Scientist: A loop phenylalanine, next to a stretch of helix, marks the site on our target, a STAS/SEC14 domain-containing protein from Aquaspirillaceae.

The target sequence is: MISIQHRPYGLDVALFGTFTVDDFRAFETAVLAHAGQEGGVNVLLNLTGLLDFTVDMVLEELRFIREHQQDFGRVAIVSPEGWVSLAAHIAGLLSHTNSEYFDTPEDALTWVSGQ

The starting nanobody is: QVQLVESGGGLVQAGGSLRLSCAASGRTEDIYVMGWFRQAQGKEREFVATIILDVDLTYYTNSVKGRFTISRDDATNTVYLQMNSLKPEDTAIYYCAATSDTRFSIKQMIEAMEYWGQGTQVTVSS

The two are predicted to dock like this:
Amino acid sequence: MISIQHRPYGLDVALFGTFTVDDFRAFETAVLAHAGQEGGVNVLLNLTGLLDFTVDMVLEELRFIREHQQDFGRVAIVSPEGWVSLAAHIAGLLSHTNSEYFDTPEDALTWVSGQ
Amino acid sequence: QVQLVESGGGLVQAGGSLRLSCAASGRTEDIYVMGWFRQAQGKEREFVATIILDVDLTYYTNSVKGRFTISRDDATNTVYLQMNSLKPEDTAIYYCAATSDTRFSIKQMIEAMEYWGQGTQVTVSS
Repeated sequence: MISIQHRPYGLDVALFGTFTVDDFRAFETAVLAHAGQEGGVNVLLNLTGLLDFTVDMVLEELRFIREHQQDFGRVAIVSPEGWVSLAAHIAGLLSHTNSEYFDTPEDALTWVSGQ
Repeated sequence: QVQLVESGGGLVQAGGSLRLSCAASGRTEDIYVMGWFRQAQGKEREFVATIILDVDLTYYTNSVKGRFTISRDDATNTVYLQMNSLKPEDTAIYYCAATSDTRFSIKQMIEAMEYWGQGTQVTVSS
């Protein structure tokens, strides 16, 4: 399940329960709606509610991030301890952009919205 | 058809280390996921570690986090399990497994495995 809210800084994204390919399509659509935006779209990606995901979704998500690096601005990833490996991998794919991993949503929000 | 051959098992004292290898051969071009599973005597086979090959994303069961590391060598189609700080509770037959299926969740990993190795015994003495 995915929740996407549009904020002044960009996309406020939360993953809950099982994250599937259909949920990823919603995220893909939201990012592409900002394609061509100066500096790309900033994203707060909150994984704290994530319980599970499908392998095909991960392959599609990581391919999308690699192919669309220029469409992302700052990407703040909030991960519980159980998903640190996933969070670190996403940040690594975005090494040509500004991305950071955070323990709390508050720190992530300050960074992704900060100036 | 894919064949998996494990090696590296053996007897080791508690606190020691072992490195397991799993060599894949045959029609491996469509294998997307490989992993390690284990079965202690009298228990069900359980998930240990997995790697999603195209992106090198790894996932571990909680009891081995920080002690075990799964990795791979693309050049040789080999997946490794580095096991450090071994405990008597880690004693089991360790199996390598692989699948071409990607339409399963991480919690469904064991049911999705299409190919299994013969297993290698790891015995950790106190």

How do they meet?

Colleague: Every structure and outcome here is computed, with nothing measured in a lab. Numbering runs sequentially along each chain, without an antibody scheme. The binder's CDR3 hydrogen-bonds along the target from Asp52 through Phe53 to Asp56, while CDR2 rests against target residues including Val55, Val58, Leu59 and His89.

Scientist: Tell me whether the Ile106Phe variant gains or loses affinity.

Colleague: It is predicted to lose affinity. In CDR3, Ile106 lies against target Phe53, and its backbone hydrogen-bonds to target Asp52 and Phe53. Phenylalanine keeps all that and also reaches target Val55, so lost contacts are not the explanation. The ring may simply fit less well.

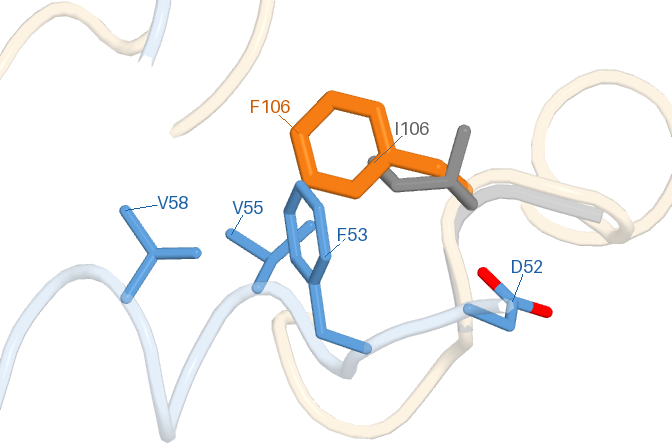
Ile106Phe, with the old side chain gray, the new one orange, and target Asp52, Phe53, Val55 and Val58 blue. Throughout, dashed lines are the polar contacts of just the one model drawn; the text counts only contacts that most of the models share.

Scientist: Is Asp56Asn something I'd regret ordering, binding-wise?

Colleague: Not really; predicted binding is about unchanged. This CDR2 residue makes no lasting contact with the target, charged or neutral. The parent sequence, meaning the best design so far, stays as it is.

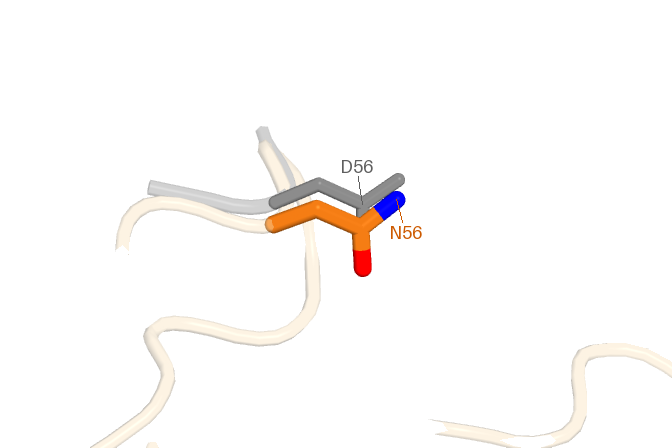
Asp56Asn in the binder, with no target residue close enough to draw.

Scientist: Is Tyr32Met predicted to improve on the parent sequence?

Colleague: No, they are roughly equal. Either side chain at this CDR1 position only grazes target Leu59, so there is probably little to gain or lose.

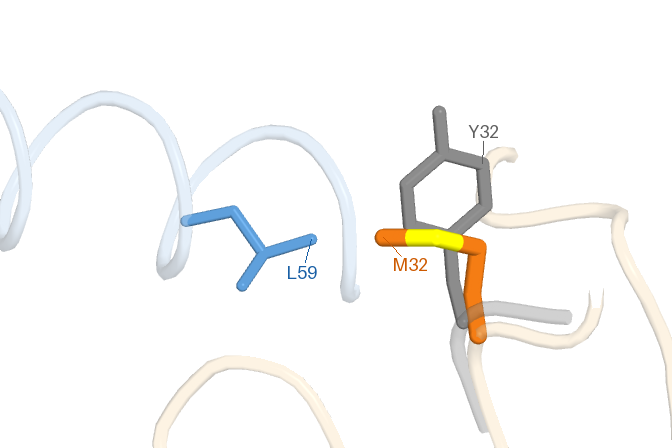
Tyr32Met beside target Leu59.

Scientist: True or false: Ile52Met strengthens binding.

Colleague: False; modelled binding is essentially unchanged. Ile52 in CDR2 sits against target Val55, Val58 and Leu59. Methionine gives up Leu59 but apparently covers enough of this hydrophobic helix face. Isoleucine stays.

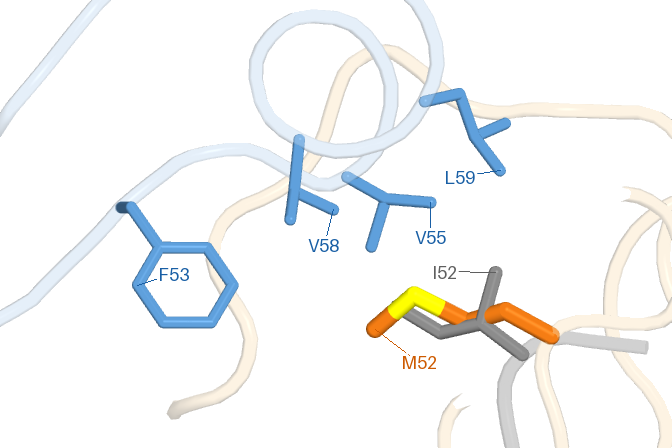
Ile52Met with target Phe53, Val55, Val58 and Leu59.

Scientist: With Ile106Ser, would the binder hold on more firmly?

Colleague: No, it is expected to hold far less firmly. The variant has no reliable modelled placement, so its contacts are unknown. A small polar side chain presumably cannot replace isoleucine against the ring of target Phe53.

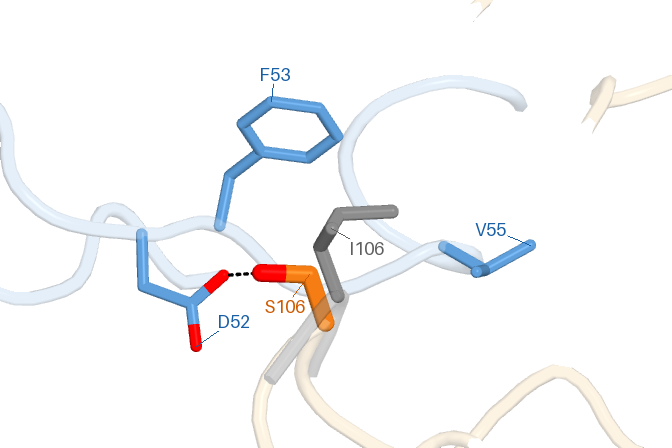
Ile106Ser with target Asp52, Phe53 and Val55.

Scientist: Would Thr102Ile compromise the binder's hold?

Colleague: Unlikely; the predicted hold stays about the same. Thr102 in CDR3 touches target Val55, Asp56 and Leu59, bonding backbone to backbone with Asp56. Isoleucine adds a backbone hydrogen bond to target Val55 but loses Leu59, perhaps an even trade. Threonine stays.

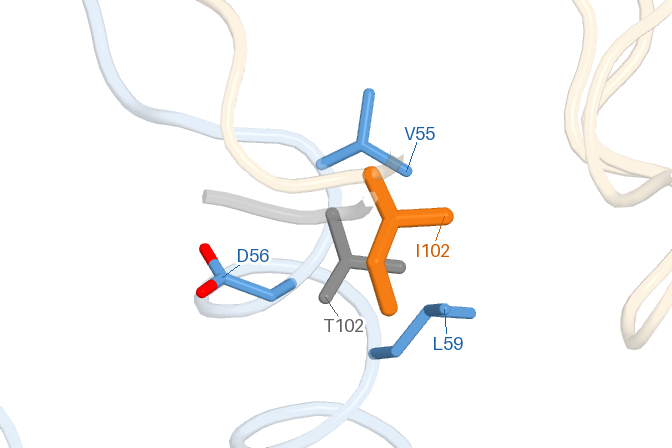
Thr102Ile with target Val55, Asp56 and Leu59.

Scientist: Does Leu57Pro gain or lose affinity?

Colleague: It loses predicted affinity. Leu57 in CDR2 leans on target Val58 and His89, whereas proline maintains neither contact. Its short ring probably cannot reach them, and may also distort the backbone.

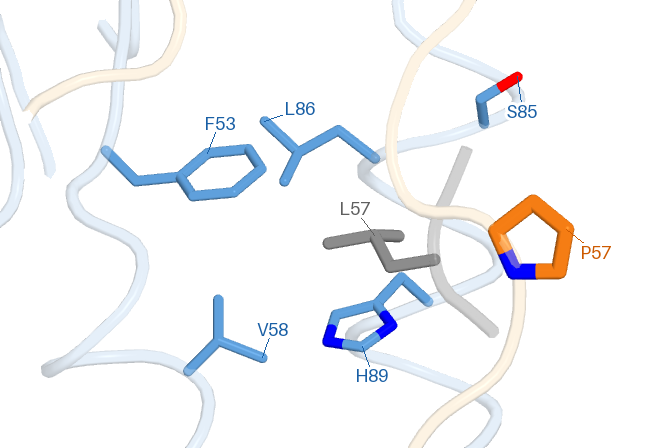
Leu57Pro with target Phe53, Val58, Leu86 and His89.

Scientist: Would I regret ordering Ile106Asn?

Colleague: Probably; computed binding gets far worse. As with serine, no dependable bound arrangement emerges. Asparagine is close to isoleucine in size, which suggests that polarity beside target Phe53 is the trouble.

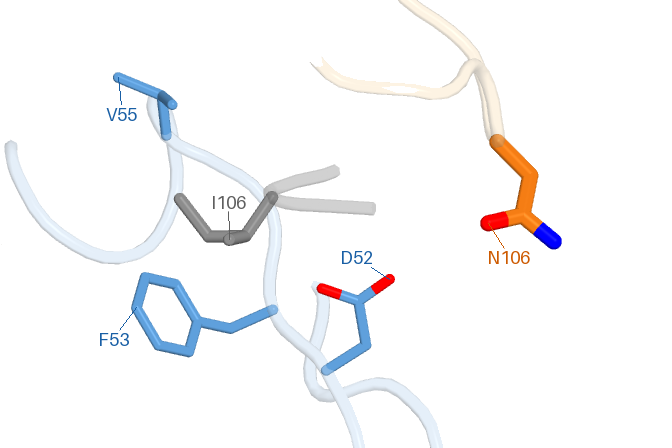
Ile106Asn laid onto the parent sequence's pose, with target Asp52, Phe53 and Val55.

Scientist: Is Leu57Phe predicted to improve on the parent sequence?

Colleague: Yes, it is an improvement. Phenylalanine keeps leucine's contacts with target Val58 and His89 and extends to Phe53 and Leu86. The broader ring plausibly fills this largely hydrophobic patch better, consistent with the loss when proline withdraws from it. This variant becomes the parent sequence.

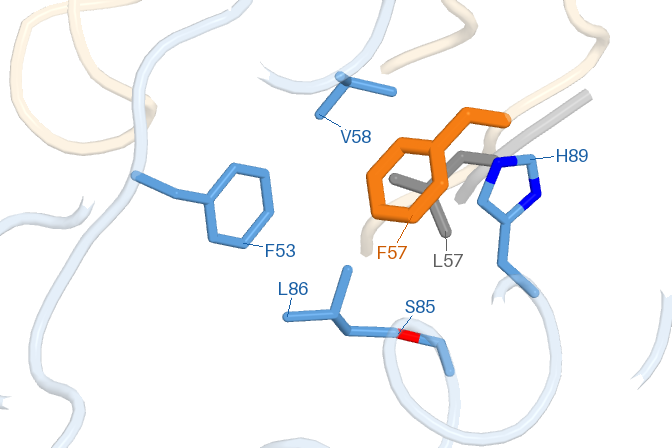
Leu57Phe with target Phe53, Val58, Leu86 and His89.

Scientist: True or false: adding Tyr59Ile strengthens binding.

Colleague: True, predicted binding improves. This CDR2 position switches from target Trp83 to Phe53, where a compact hydrophobic side chain may sit well. Binder Val33 loses touch with target Val55, and binder Phe57 with target Leu86, but the exchange seems worthwhile. The parent sequence now carries Leu57Phe+Tyr59Ile.

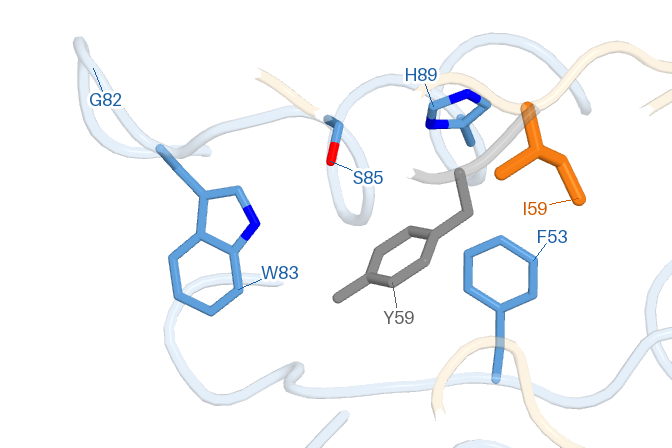
Tyr59Ile with target Phe53, Trp83, Ser85 and His89.

Scientist: With Phe104Tyr, would the binder hold on more firmly?

Colleague: No, far less firmly, by prediction. This CDR3 residue keeps its backbone hydrogen bond to target Val55 but no longer nestles against it. The added hydroxyl may be hard to accommodate, displacing the ring. A new hydrogen bond from binder Lys107 to the backbone of target Leu51 does not compensate.

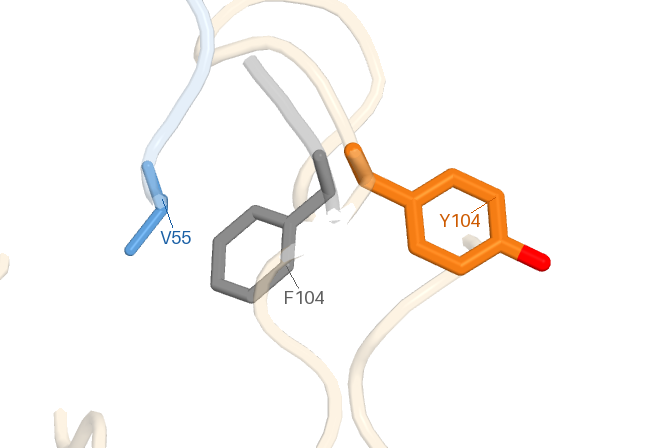
Phe104Tyr beside target Val55.

Scientist: Would Ile106Phe compromise the hold in the current parent sequence?

Colleague: Yes, and the predicted loss is large this time. Isoleucine's contacts with target Asp52 and Phe53 persist, and both the new ring and binder Val33 gain contact with target Val55, so the contacts alone don't explain it. With binder Phe57 and Ile59 now also against target Phe53, there may be less room for bulk.

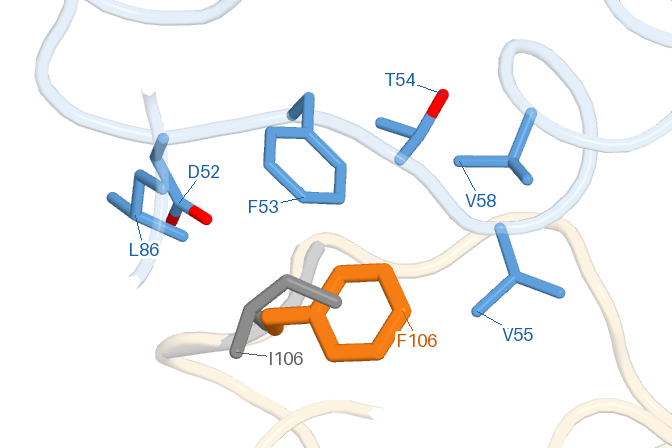
Ile106Phe with target Asp52, Phe53, Val55, Val58 and Leu86.

Scientist: Tell me whether Lys107His gains or loses affinity.

Colleague: It is computed to lose affinity. Lys107 in CDR3 lies along target Asp52 and bonds to it through the backbone. Histidine retains this and adds another hydrogen bond, while binder Val33 and Phe57 regain target Val55 and Leu86, respectively. My inference is that lysine's positive charge suits the aspartate better than a mostly neutral ring does.

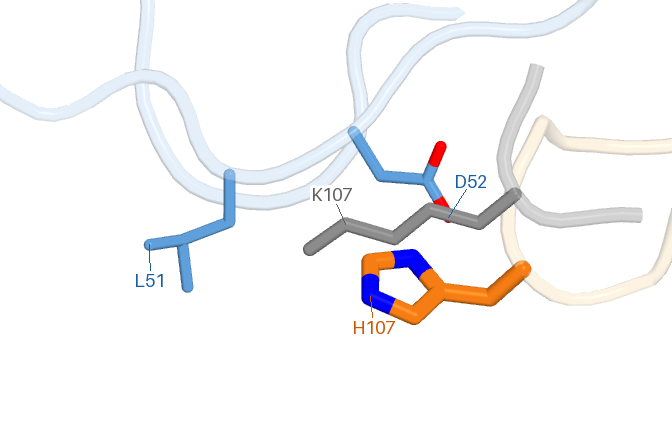
Lys107His with target Leu51 and Asp52.

Scientist: Is Ser105Thr a substitution I'd regret?

Colleague: Probably; modelled binding gets worse. Ser105 in CDR3 hydrogen-bonds to target Asp52. Threonine does too, and also presses against target Asp52 and Phe53. Binder Asp54 gains a salt bridge to target Arg63, but binder Ile59 comes away from target Phe53. The extra methyl may nudge the binder out of position.

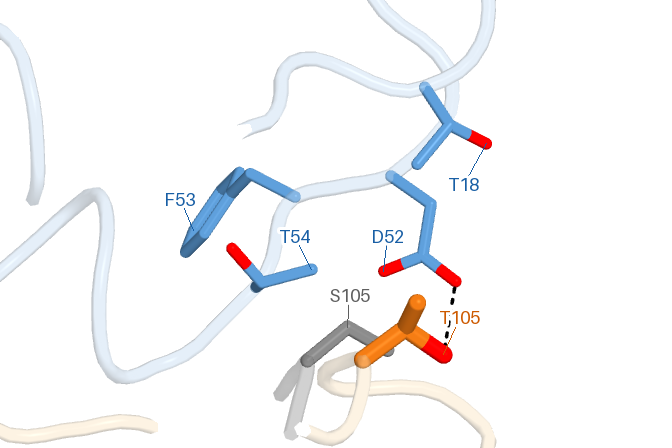
Ser105Thr with target Thr18, Asp52, Phe53 and Thr54.

Scientist: Is Ser105Arg predicted to improve on the parent sequence?

Colleague: No, it is a step backward. Arginine replaces serine's hydrogen bond with a salt bridge to target Asp52 and touches target Thr18. Binder Asp54 also pairs with target Arg63 and Arg66. Yet binder Ile59 again leaves target Phe53, and binder Lys107 loses its backbone bond to target Asp52. As with threonine, extra size seems to shift the interface.

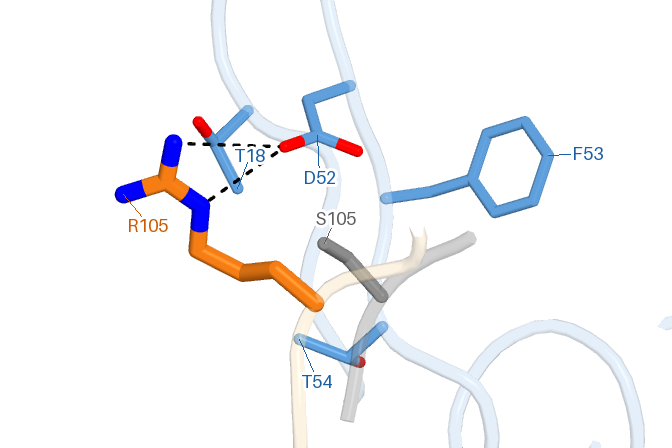
Ser105Arg with target Thr18, Asp52, Phe53 and Thr54.

Scientist: Which design comes out best overall?

Colleague: Leu57Phe+Tyr59Ile, which is predicted to bind far better than the start, although confidence in its modelled interface is only moderate.

Its sequence is: QVQLVESGGGLVQAGGSLRLSCAASGRTEDIYVMGWFRQAQGKEREFVATIILDVDFTIYTNSVKGRFTISRDDATNTVYLQMNSLKPEDTAIYYCAATSDTRFSIKQMIEAMEYWGQGTQVTVSS

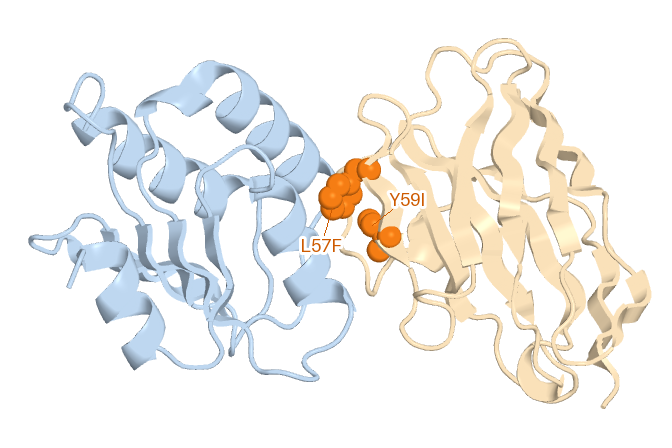
The whole final complex, with the target pale blue, the binder pale orange and the Leu57Phe+Tyr59Ile side chains as orange spheres.

Scientist: So what does this target want from a binder?

Colleague: The predictions favor hydrophobic side chains gathered around target Phe53: an aromatic ring at binder position 57, and isoleucines at 59 and 106. They also favor keeping CDR3's backbone hydrogen bonds, with Phe104 against target Val55, and small Ser105 and positive Lys107 beside target Asp52. Binder positions 52 and 102 cover the target helix and tolerate the hydrophobic replacements tried.

They disfavor polar residues or phenylalanine at binder position 106, proline at 57, tyrosine at 104, larger side chains at 105 and histidine at 107. Extra hydrogen bonds or salt bridges bring no predicted benefit in variants that loosen the packing around target Phe53 or Val55.